Researcher: The target is a DUF1292 domain-containing protein from Pedobacter.

Target sequence: MENFNIQLLEKDYTIEPQENGTFRIFEGEEKIGVIYPEPGDLAIEWKTMDDLEEGFVAQIGELISEHNM

Starting nanobody sequence: DVQLVESGGGLVQAGGSLRLSCAASGFTVIDYAMYWGRQAPGKGREWVSGILPGTDDAAYASSVKGRFTISRDNAKNTLYLQMNNLKPEDTALYYCAKVDVSYSITFYWGQGTQVTVSS

In silico complex, binder last:
Amino acid sequence: MENFNIQLLEKDYTIEPQENGTFRIFEGEEKIGVIYPEPGDLAIEWKTMDDLEEGFVAQIGELISEHNM
Amino acid sequence: DVQLVESGGGLVQAGGSLRLSCAASGFTVIDYAMYWGRQAPGKGREWVSGILPGTDDAAYASSVKGRFTISRDNAKNTLYLQMNNLKPEDTALYYCAKVDVSYSITFYWGQGTQVTVSS
Repeated sequence: MENFNIQLLEKDYTIEPQENGTFRIFEGEEKIGVIYPEPGDLAIEWKTMDDLEEGFVAQIGELISEHNM
Repeated sequence: DVQLVESGGGLVQAGGSLRLSCAASGFTVIDYAMYWGRQAPGKGREWVSGILPGTDDAAYASSVKGRFTISRDNAKNTLYLQMNNLKPEDTALYYCAKVDVSYSITFYWGQGTQVTVSS
């Protein structure tokens, strides 16, 4: 699986998919956290065990979901 | 083939305990993010708990935090949900899930095990 870039609010992030079902998030070379998809009632709910804002995690997760569309 | 088979459900009085099992085949449980969810009659599915790969890092819905514990046994390739201090509102079909992110984001679900909590 290959890393890919996304842009949110004029910032670039590198996304590193993991075979284990998680996604590592980088800003430049700095790892800022790990997010993962959970099954929700209507849609995928994106979560993290790191100290990241829920809104940020949801927006990054939506962009990840859209990447291979 | 990925398969998930839940067991351990039943009828229990409020305040009681049950331990649910999710026997997995086709993959190694410790290597993946794994989840428990539930669905009460006439309601949508609700995420209950998750456990991250390779660690004891776990998360819980606020409605079950402090009462439920997710765990796994690598030797048996099995995911568990220990449910303590059960309440009538915990009545639901409980199922486990595995996520696959290789091509797209896909969830594999078991058929579920029924938990019924009487007052």

Modeller: All structures and binding outcomes here are predictions from modelled complexes, not measurements.

Researcher: The first step is Y35S in the binder's CDR1, numbering each chain sequentially. Y35 lies against target Y36, E38 and P39 and hydrogen-bonds to the P37 backbone. Would you call the result a stronger or weaker binder?

Modeller: Stronger, by prediction, so it becomes the working design. S35 trades those contacts for a hydrogen bond to target E38. A small hydroxyl side chain may suit that carboxylate better than a bulky ring.

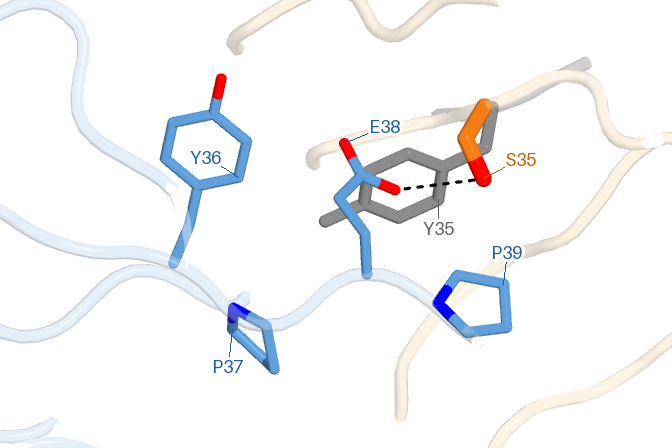
Y35S beside target Y36, P37, E38 and P39, with the old side chain gray, the new one orange and target residues blue. Here and below, any dashes link polar atoms that lie close in one sampled model; only those that persist from model to model count as bonds in the text.

Researcher: Binder V99, in CDR3, rests against target G21. How do you rate V99Y?

Modeller: Very harmful to predicted binding, so valine stays. The variant has no reliable placement on the target, perhaps because tyrosine needs more room than this spot offers.

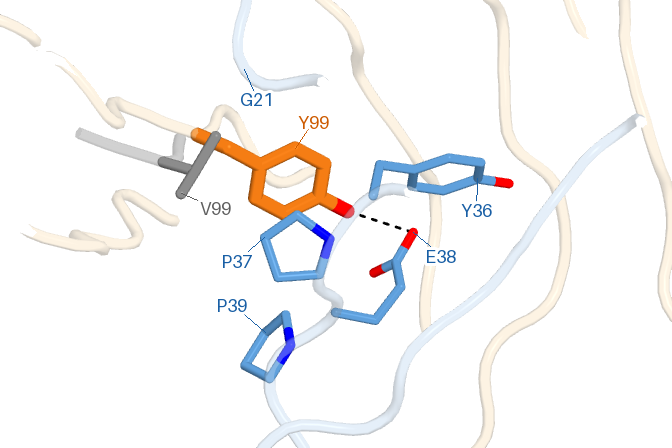
V99Y with target G21, Y36, P37, E38 and P39.

Researcher: Binder D31 grazes target N20, Y32 contacts E19 and N20, and P53 meets N20 and T22. With D31S, Y32E and P53Q together, would binding suffer?

Modeller: Yes, predicted binding suffers badly, and the edits are dropped. No dependable complex emerges. Glutamate near target E19 could be repelled, and losing proline could loosen CDR2, but neither effect is isolated.

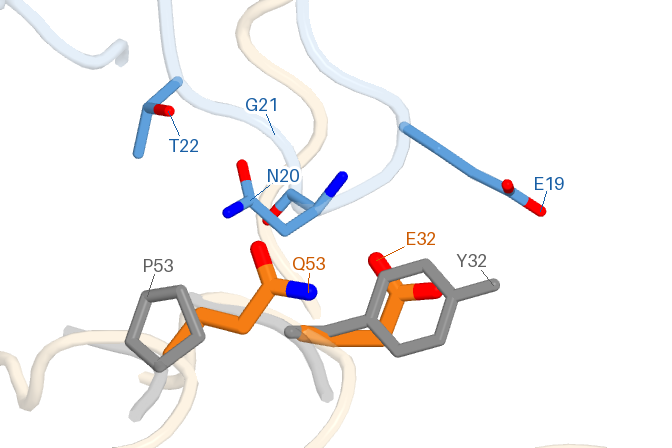
P53Q and Y32E, laid onto the earlier design's pose, with target E19, N20, G21 and T22.

Researcher: In CDR3, I105 touches target F23, P37, I44 and W46, while F107 covers P37, E38, P39 and I44. Could I105F with F107Q cost the binder some grip?

Modeller: Yes, the modelled grip loosens sharply, leaving no trustworthy pose, and neither edit is kept. This largely nonpolar patch may object to the extra bulk, the polar amide or both.

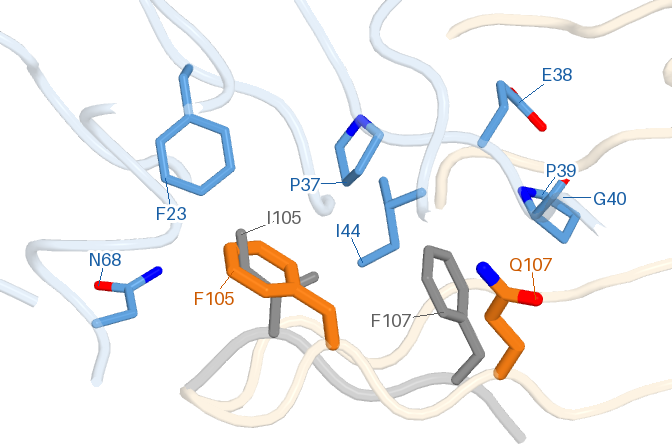
I105F and F107Q with target residues including F23, P37, P39 and I44.

Researcher: Binder I30 has no lasting target contact, and Y103 only brushes target M1 and N68. Do I30N and Y103G give the target a stronger partner than the working design?

Modeller: Yes, a stronger predicted partner, and both carry forward. N30 still lacks steady contact, and G103 skims N68. Binder V101 gains target M1 and E19, while V99 loses its packing against G21 and S102 its backbone hydrogen bond to M1. Glycine may let CDR3 resettle, but either edit could be responsible.

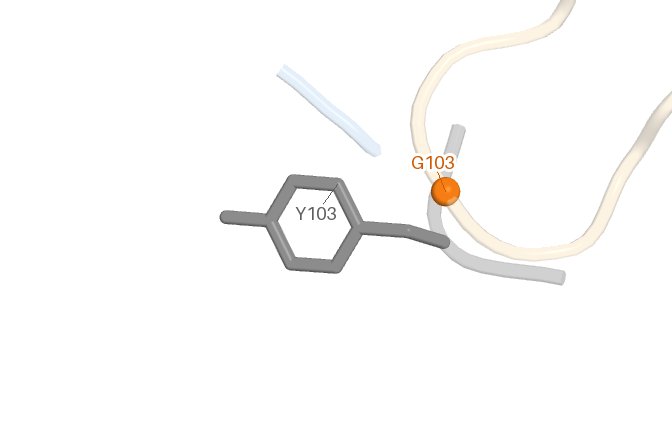
Y103G, with no target residue close enough to be drawn.

Researcher: Binder Y32 now leans on target N20. Relative to the working design, is the Y32F variant tighter or looser?

Modeller: Neither; computed affinity is about the same, and the edit is not adopted. F32 touches target E19 and N20, and the hydroxyl appears dispensable.

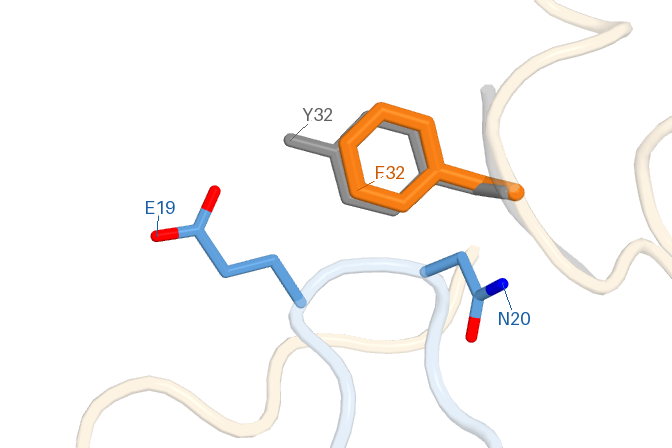
Y32F beside target E19 and N20.

Researcher: Binder F107 spans target P37, E38 and P39. Would F107V make a stronger or weaker binder?

Modeller: Much weaker, by prediction, so F107 stays. V107 reaches only P39. Binder V99 gains target P37, but V101 loses E19 and I105 loses F23. Valine is hydrophobic too, yet seems too small to cover the stretch beneath the ring.

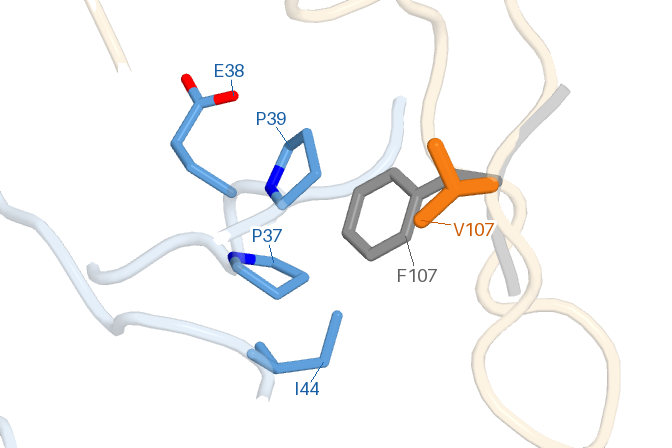
F107V with target P37, E38, P39 and I44.

Researcher: This step pairs Y32Q with S104Y. Binder Y32 sits against target N20, and S104 hardly reaches N68 and M69. How do you rate the pair?

Modeller: Most likely neutral for predicted binding, so the working design stands. Q32 keeps N20 and hydrogen-bonds to the E19 backbone, while Y104 rests on N68. Binder V99 gains target G21 and P37, and S102 gains M1, but V101 loses M1 and E19. The gains and losses may cancel.

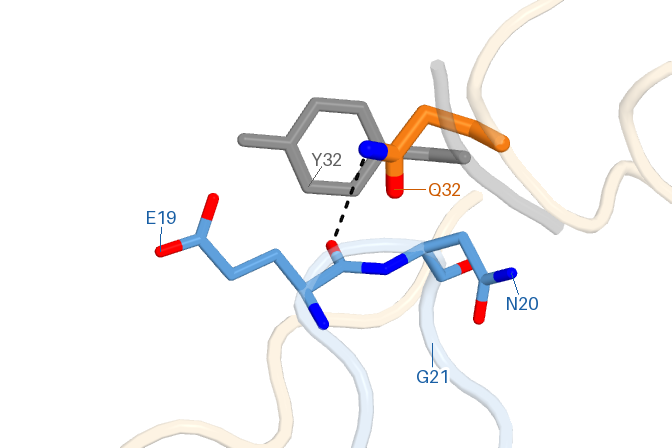
Y32Q with target E19, N20 and G21.

Researcher: Binder V101 contacts target M1, E19, G21 and F23; I105 contacts F23, P37, I44 and W46; and F107 covers P37 through P39. Would binding suffer with V101N, I105L and F107L?

Modeller: Yes, it is predicted to suffer severely, and all are discarded. No convincing pose remains. Adding polarity while reshaping two hydrophobic side chains plausibly spoils the fit of CDR3, though the blame cannot be divided.

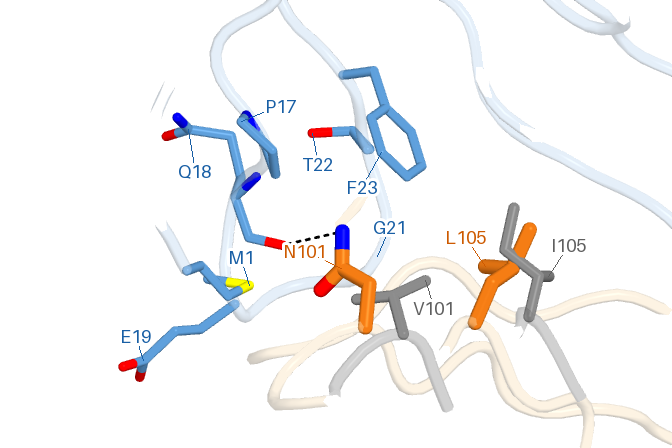
V101N and I105L with target residues including M1, E19, G21 and F23.

Researcher: Could S104Y alone cost some grip, given that binder S104 only grazes target N68 and M69?

Modeller: No, the expected grip stays about as before, and serine remains. Y104 settles against N68, but that extra contact apparently adds little.

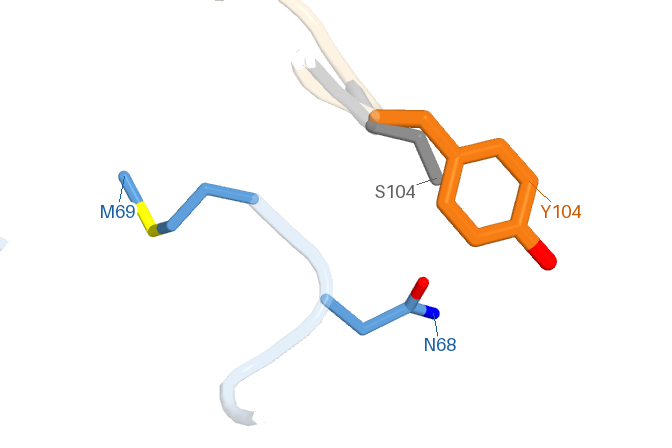
S104Y beside target N68 and M69.

Researcher: Binder A59 touches target M49, G103 skims N68, and F107 lies along P37 through P39. Do A59V, G103L and F107I give the target a stronger partner?

Modeller: No, a far weaker one in the prediction, with no reliable placement, so none is kept. Losing the ring is a reasonable suspect after F107V, although the other edits add bulk and could contribute.

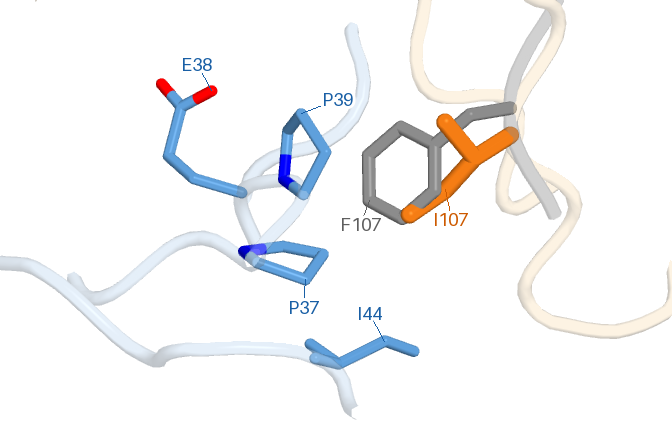
F107I with target P37, E38, P39 and I44.

Researcher: Binder S35 hydrogen-bonds to target E38, A58 brushes M49, and V101 meets M1, E19, G21 and F23. Is a variant with S35Y, A58T and V101T tighter or looser?

Modeller: Far looser, as modelled, and it is set aside. Y35 exchanges the E38 bond for one to the P37 backbone and lies against E38 and P39. T58 still brushes M49. T101 keeps G21 and F23 and hydrogen-bonds to the G21 backbone, but loses M1 and E19. Binder W47 shifts from target K47 to P39, and A59 loses M49. Undoing the earlier serine edit probably hurts, but need not explain everything.

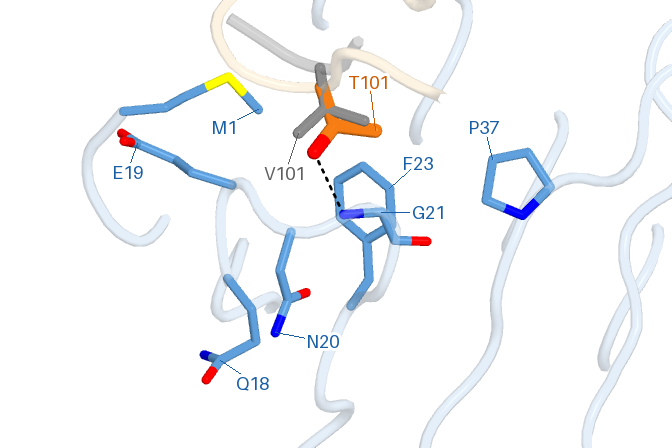
V101T with target residues including M1, E19, G21 and F23.

Researcher: Binder A58, in CDR2, makes only glancing contact with target M49. Would you call the A58G variant stronger or weaker?

Modeller: Weaker, by prediction, so alanine stays. G58 is just as marginal to M49, while binder Y32 gains target E19 and V99 gains G21. The contacts don't explain the loss; glycine might make this segment too flexible.

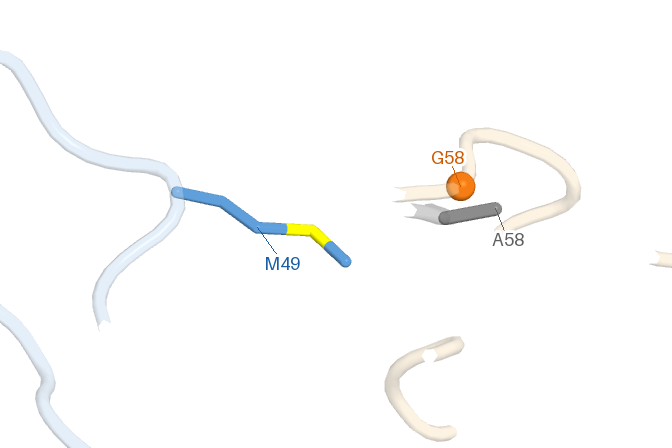
A58G near target M49.

Researcher: How do you rate F107L alone, replacing the binder's ring over target P37, E38 and P39?

Modeller: Very harmful to computed binding, with no credible pose, so F107 is retained. Since leucine and valine both fall short, this surface seems to need a broad, flat ring rather than just a hydrophobic group.

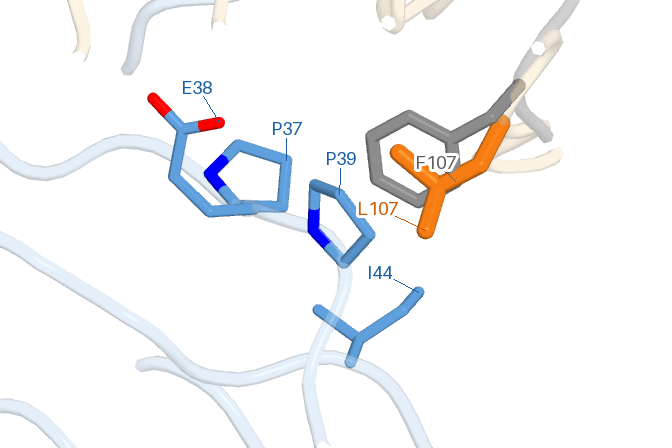
F107L with target P37, E38, P39 and I44.

Researcher: Binder V101 nestles among target M1, E19, G21 and F23. Would binding suffer with V101T alone?

Modeller: Yes, predicted binding suffers greatly, and valine stays. T101 hydrogen-bonds to the E19 and G21 backbones and touches G21, F23 and P37, but loses M1. Binder V99 and S102 gain contacts, while R45 loses a backbone hydrogen bond to target D41. Threonine is about valine's size, so the cost may lie in burying a hydroxyl whose new bonds fail to repay the loss of water.

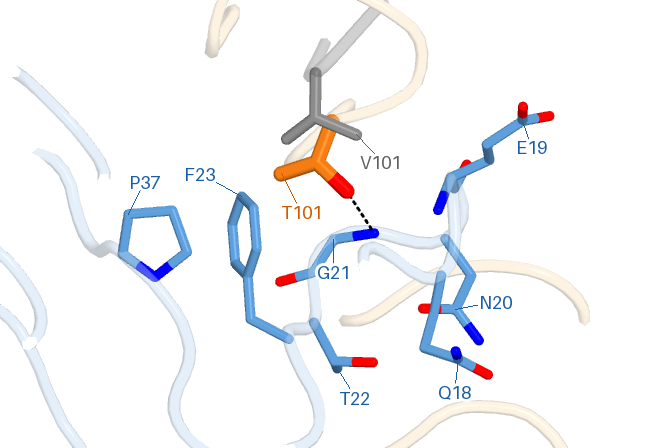
V101T with target residues including E19, G21, F23 and P37.

Researcher: Binder L52, in CDR2, rests on target Y36 and M49. Could L52F cost some grip?

Modeller: Yes, the predicted grip loosens, and the edit is dropped. F52 keeps both contacts and adds target T22 and V34, while binder P53 gains T22 and V99 gains G21. Those additions don't account for the decline; the rigid ring may fit with some strain.

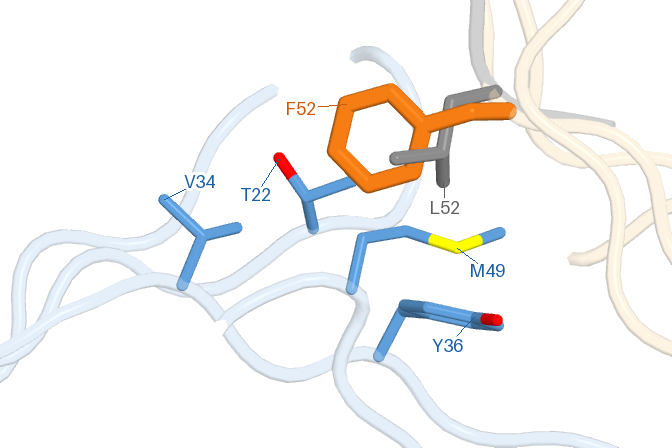
L52F with target T22, V34, Y36 and M49.

Researcher: Binder D31 scarcely meets target N20, and A58 only skims M49. Do D31T and A58I give the target a stronger partner?

Modeller: No, a weaker one is predicted, so neither carries forward. Both new side chains remain peripheral. Binder A97, V99 and F107 gain target P39, G21 and I44 respectively, but V101 loses M1 and E19. That shift may matter, though the cause is unclear.

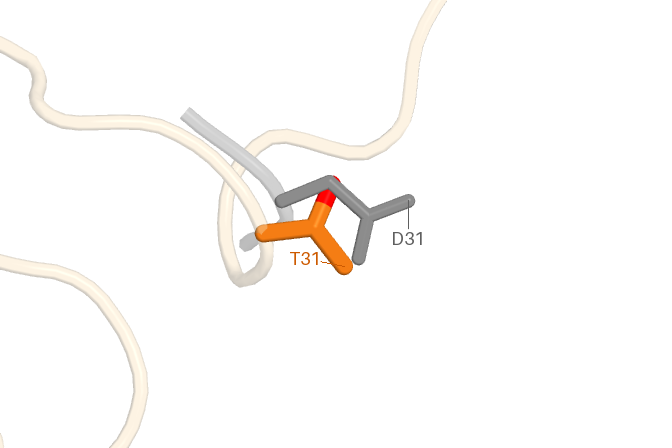
D31T, with no target residue close enough to be drawn.

Researcher: Binder L52 contacts target Y36 and M49, A58 grazes M49, and F107 covers P37 through P39. Would L52K, A58T and F107I make a stronger or weaker binder?

Modeller: Much weaker, as computed, with no dependable complex, so the working design stands. This fits the other losses of the F107 ring, though placing a charge beside target M49 could also hurt.

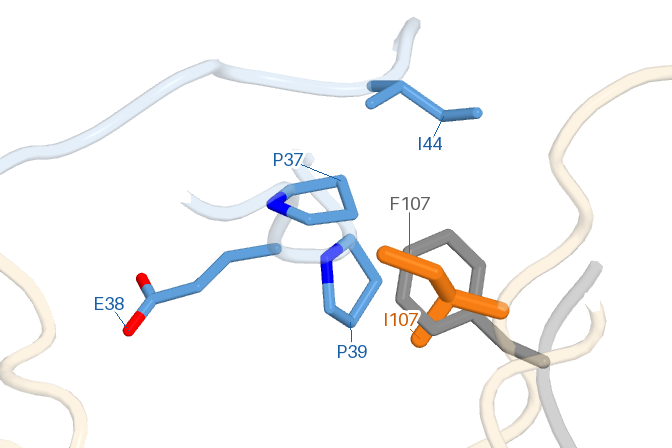
F107I beside target P37, E38, P39 and I44.

Researcher: Binder Y32 touches target N20, L52 meets Y36 and M49, and V99 now only brushes N20, G21 and P37. How do you rate Y32F, L52M and V99P together?

Modeller: Most likely beneficial to predicted binding, and this becomes the working design. F32 contacts E19 and N20, M52 keeps Y36 and M49, and P99 sits against G21, while binder V101 loses E19. Y32F was neutral alone, so flexible methionine or a proline-stiffened CDR3 may be helping, but no step separates them.

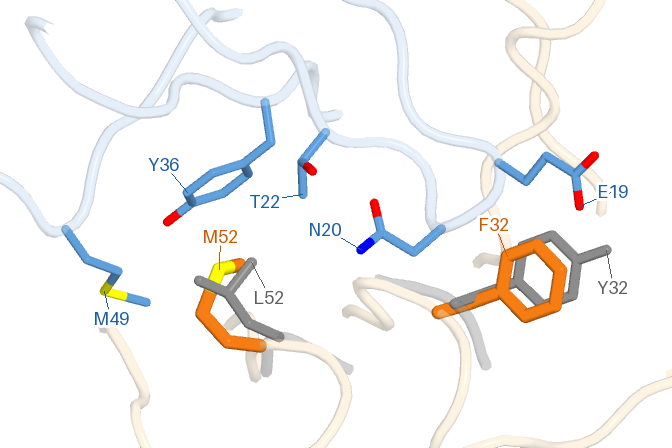
L52M and Y32F with target E19, N20, T22, Y36 and M49.

Researcher: Which design is best overall?

Modeller: That one, carrying I30N, Y32F, Y35S, L52M, V99P and Y103G. It is predicted to bind far better than the start, with moderate confidence in its interface.

Final sequence: DVQLVESGGGLVQAGGSLRLSCAASGFTVNDFAMSWGRQAPGKGREWVSGIMPGTDDAAYASSVKGRFTISRDNAKNTLYLQMNNLKPEDTALYYCAKPDVSGSITFYWGQGTQVTVSS

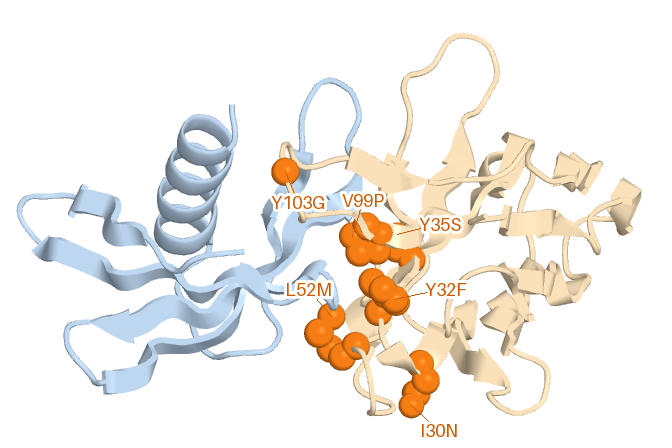
The final complex, with the target pale blue, the binder pale orange and side chains that differ from the start as orange spheres.

Researcher: What does this target want from a binder?

Modeller: The predictions favor a closely fitting, hydrophobic CDR3. The clearest preferences are aromatic F107 over target P37 through P39 and nonpolar V101 against M1, G21 and F23. Binder I105 covers target F23, P37, I44 and W46, though it is never edited alone.

Around that core, they favor small, polar S35 bonding to target E38, leucine or methionine at binder position 52 against Y36 and M49, and a compact residue at 99 beside G21. Binder position 32 accepts either tyrosine or phenylalanine by target N20. The binder's A33 backbone bonds to N20 and S104 to the N68 backbone, while framework W47 rests on target E38 and K47, and W109 on P39.

In the binder, they disfavor aliphatic replacements for F107, a polar group at 101, aromatic bulk at 52 or 99, and glycine at 58. Extra contacts or hydrogen bonds alone do not ensure better predicted binding.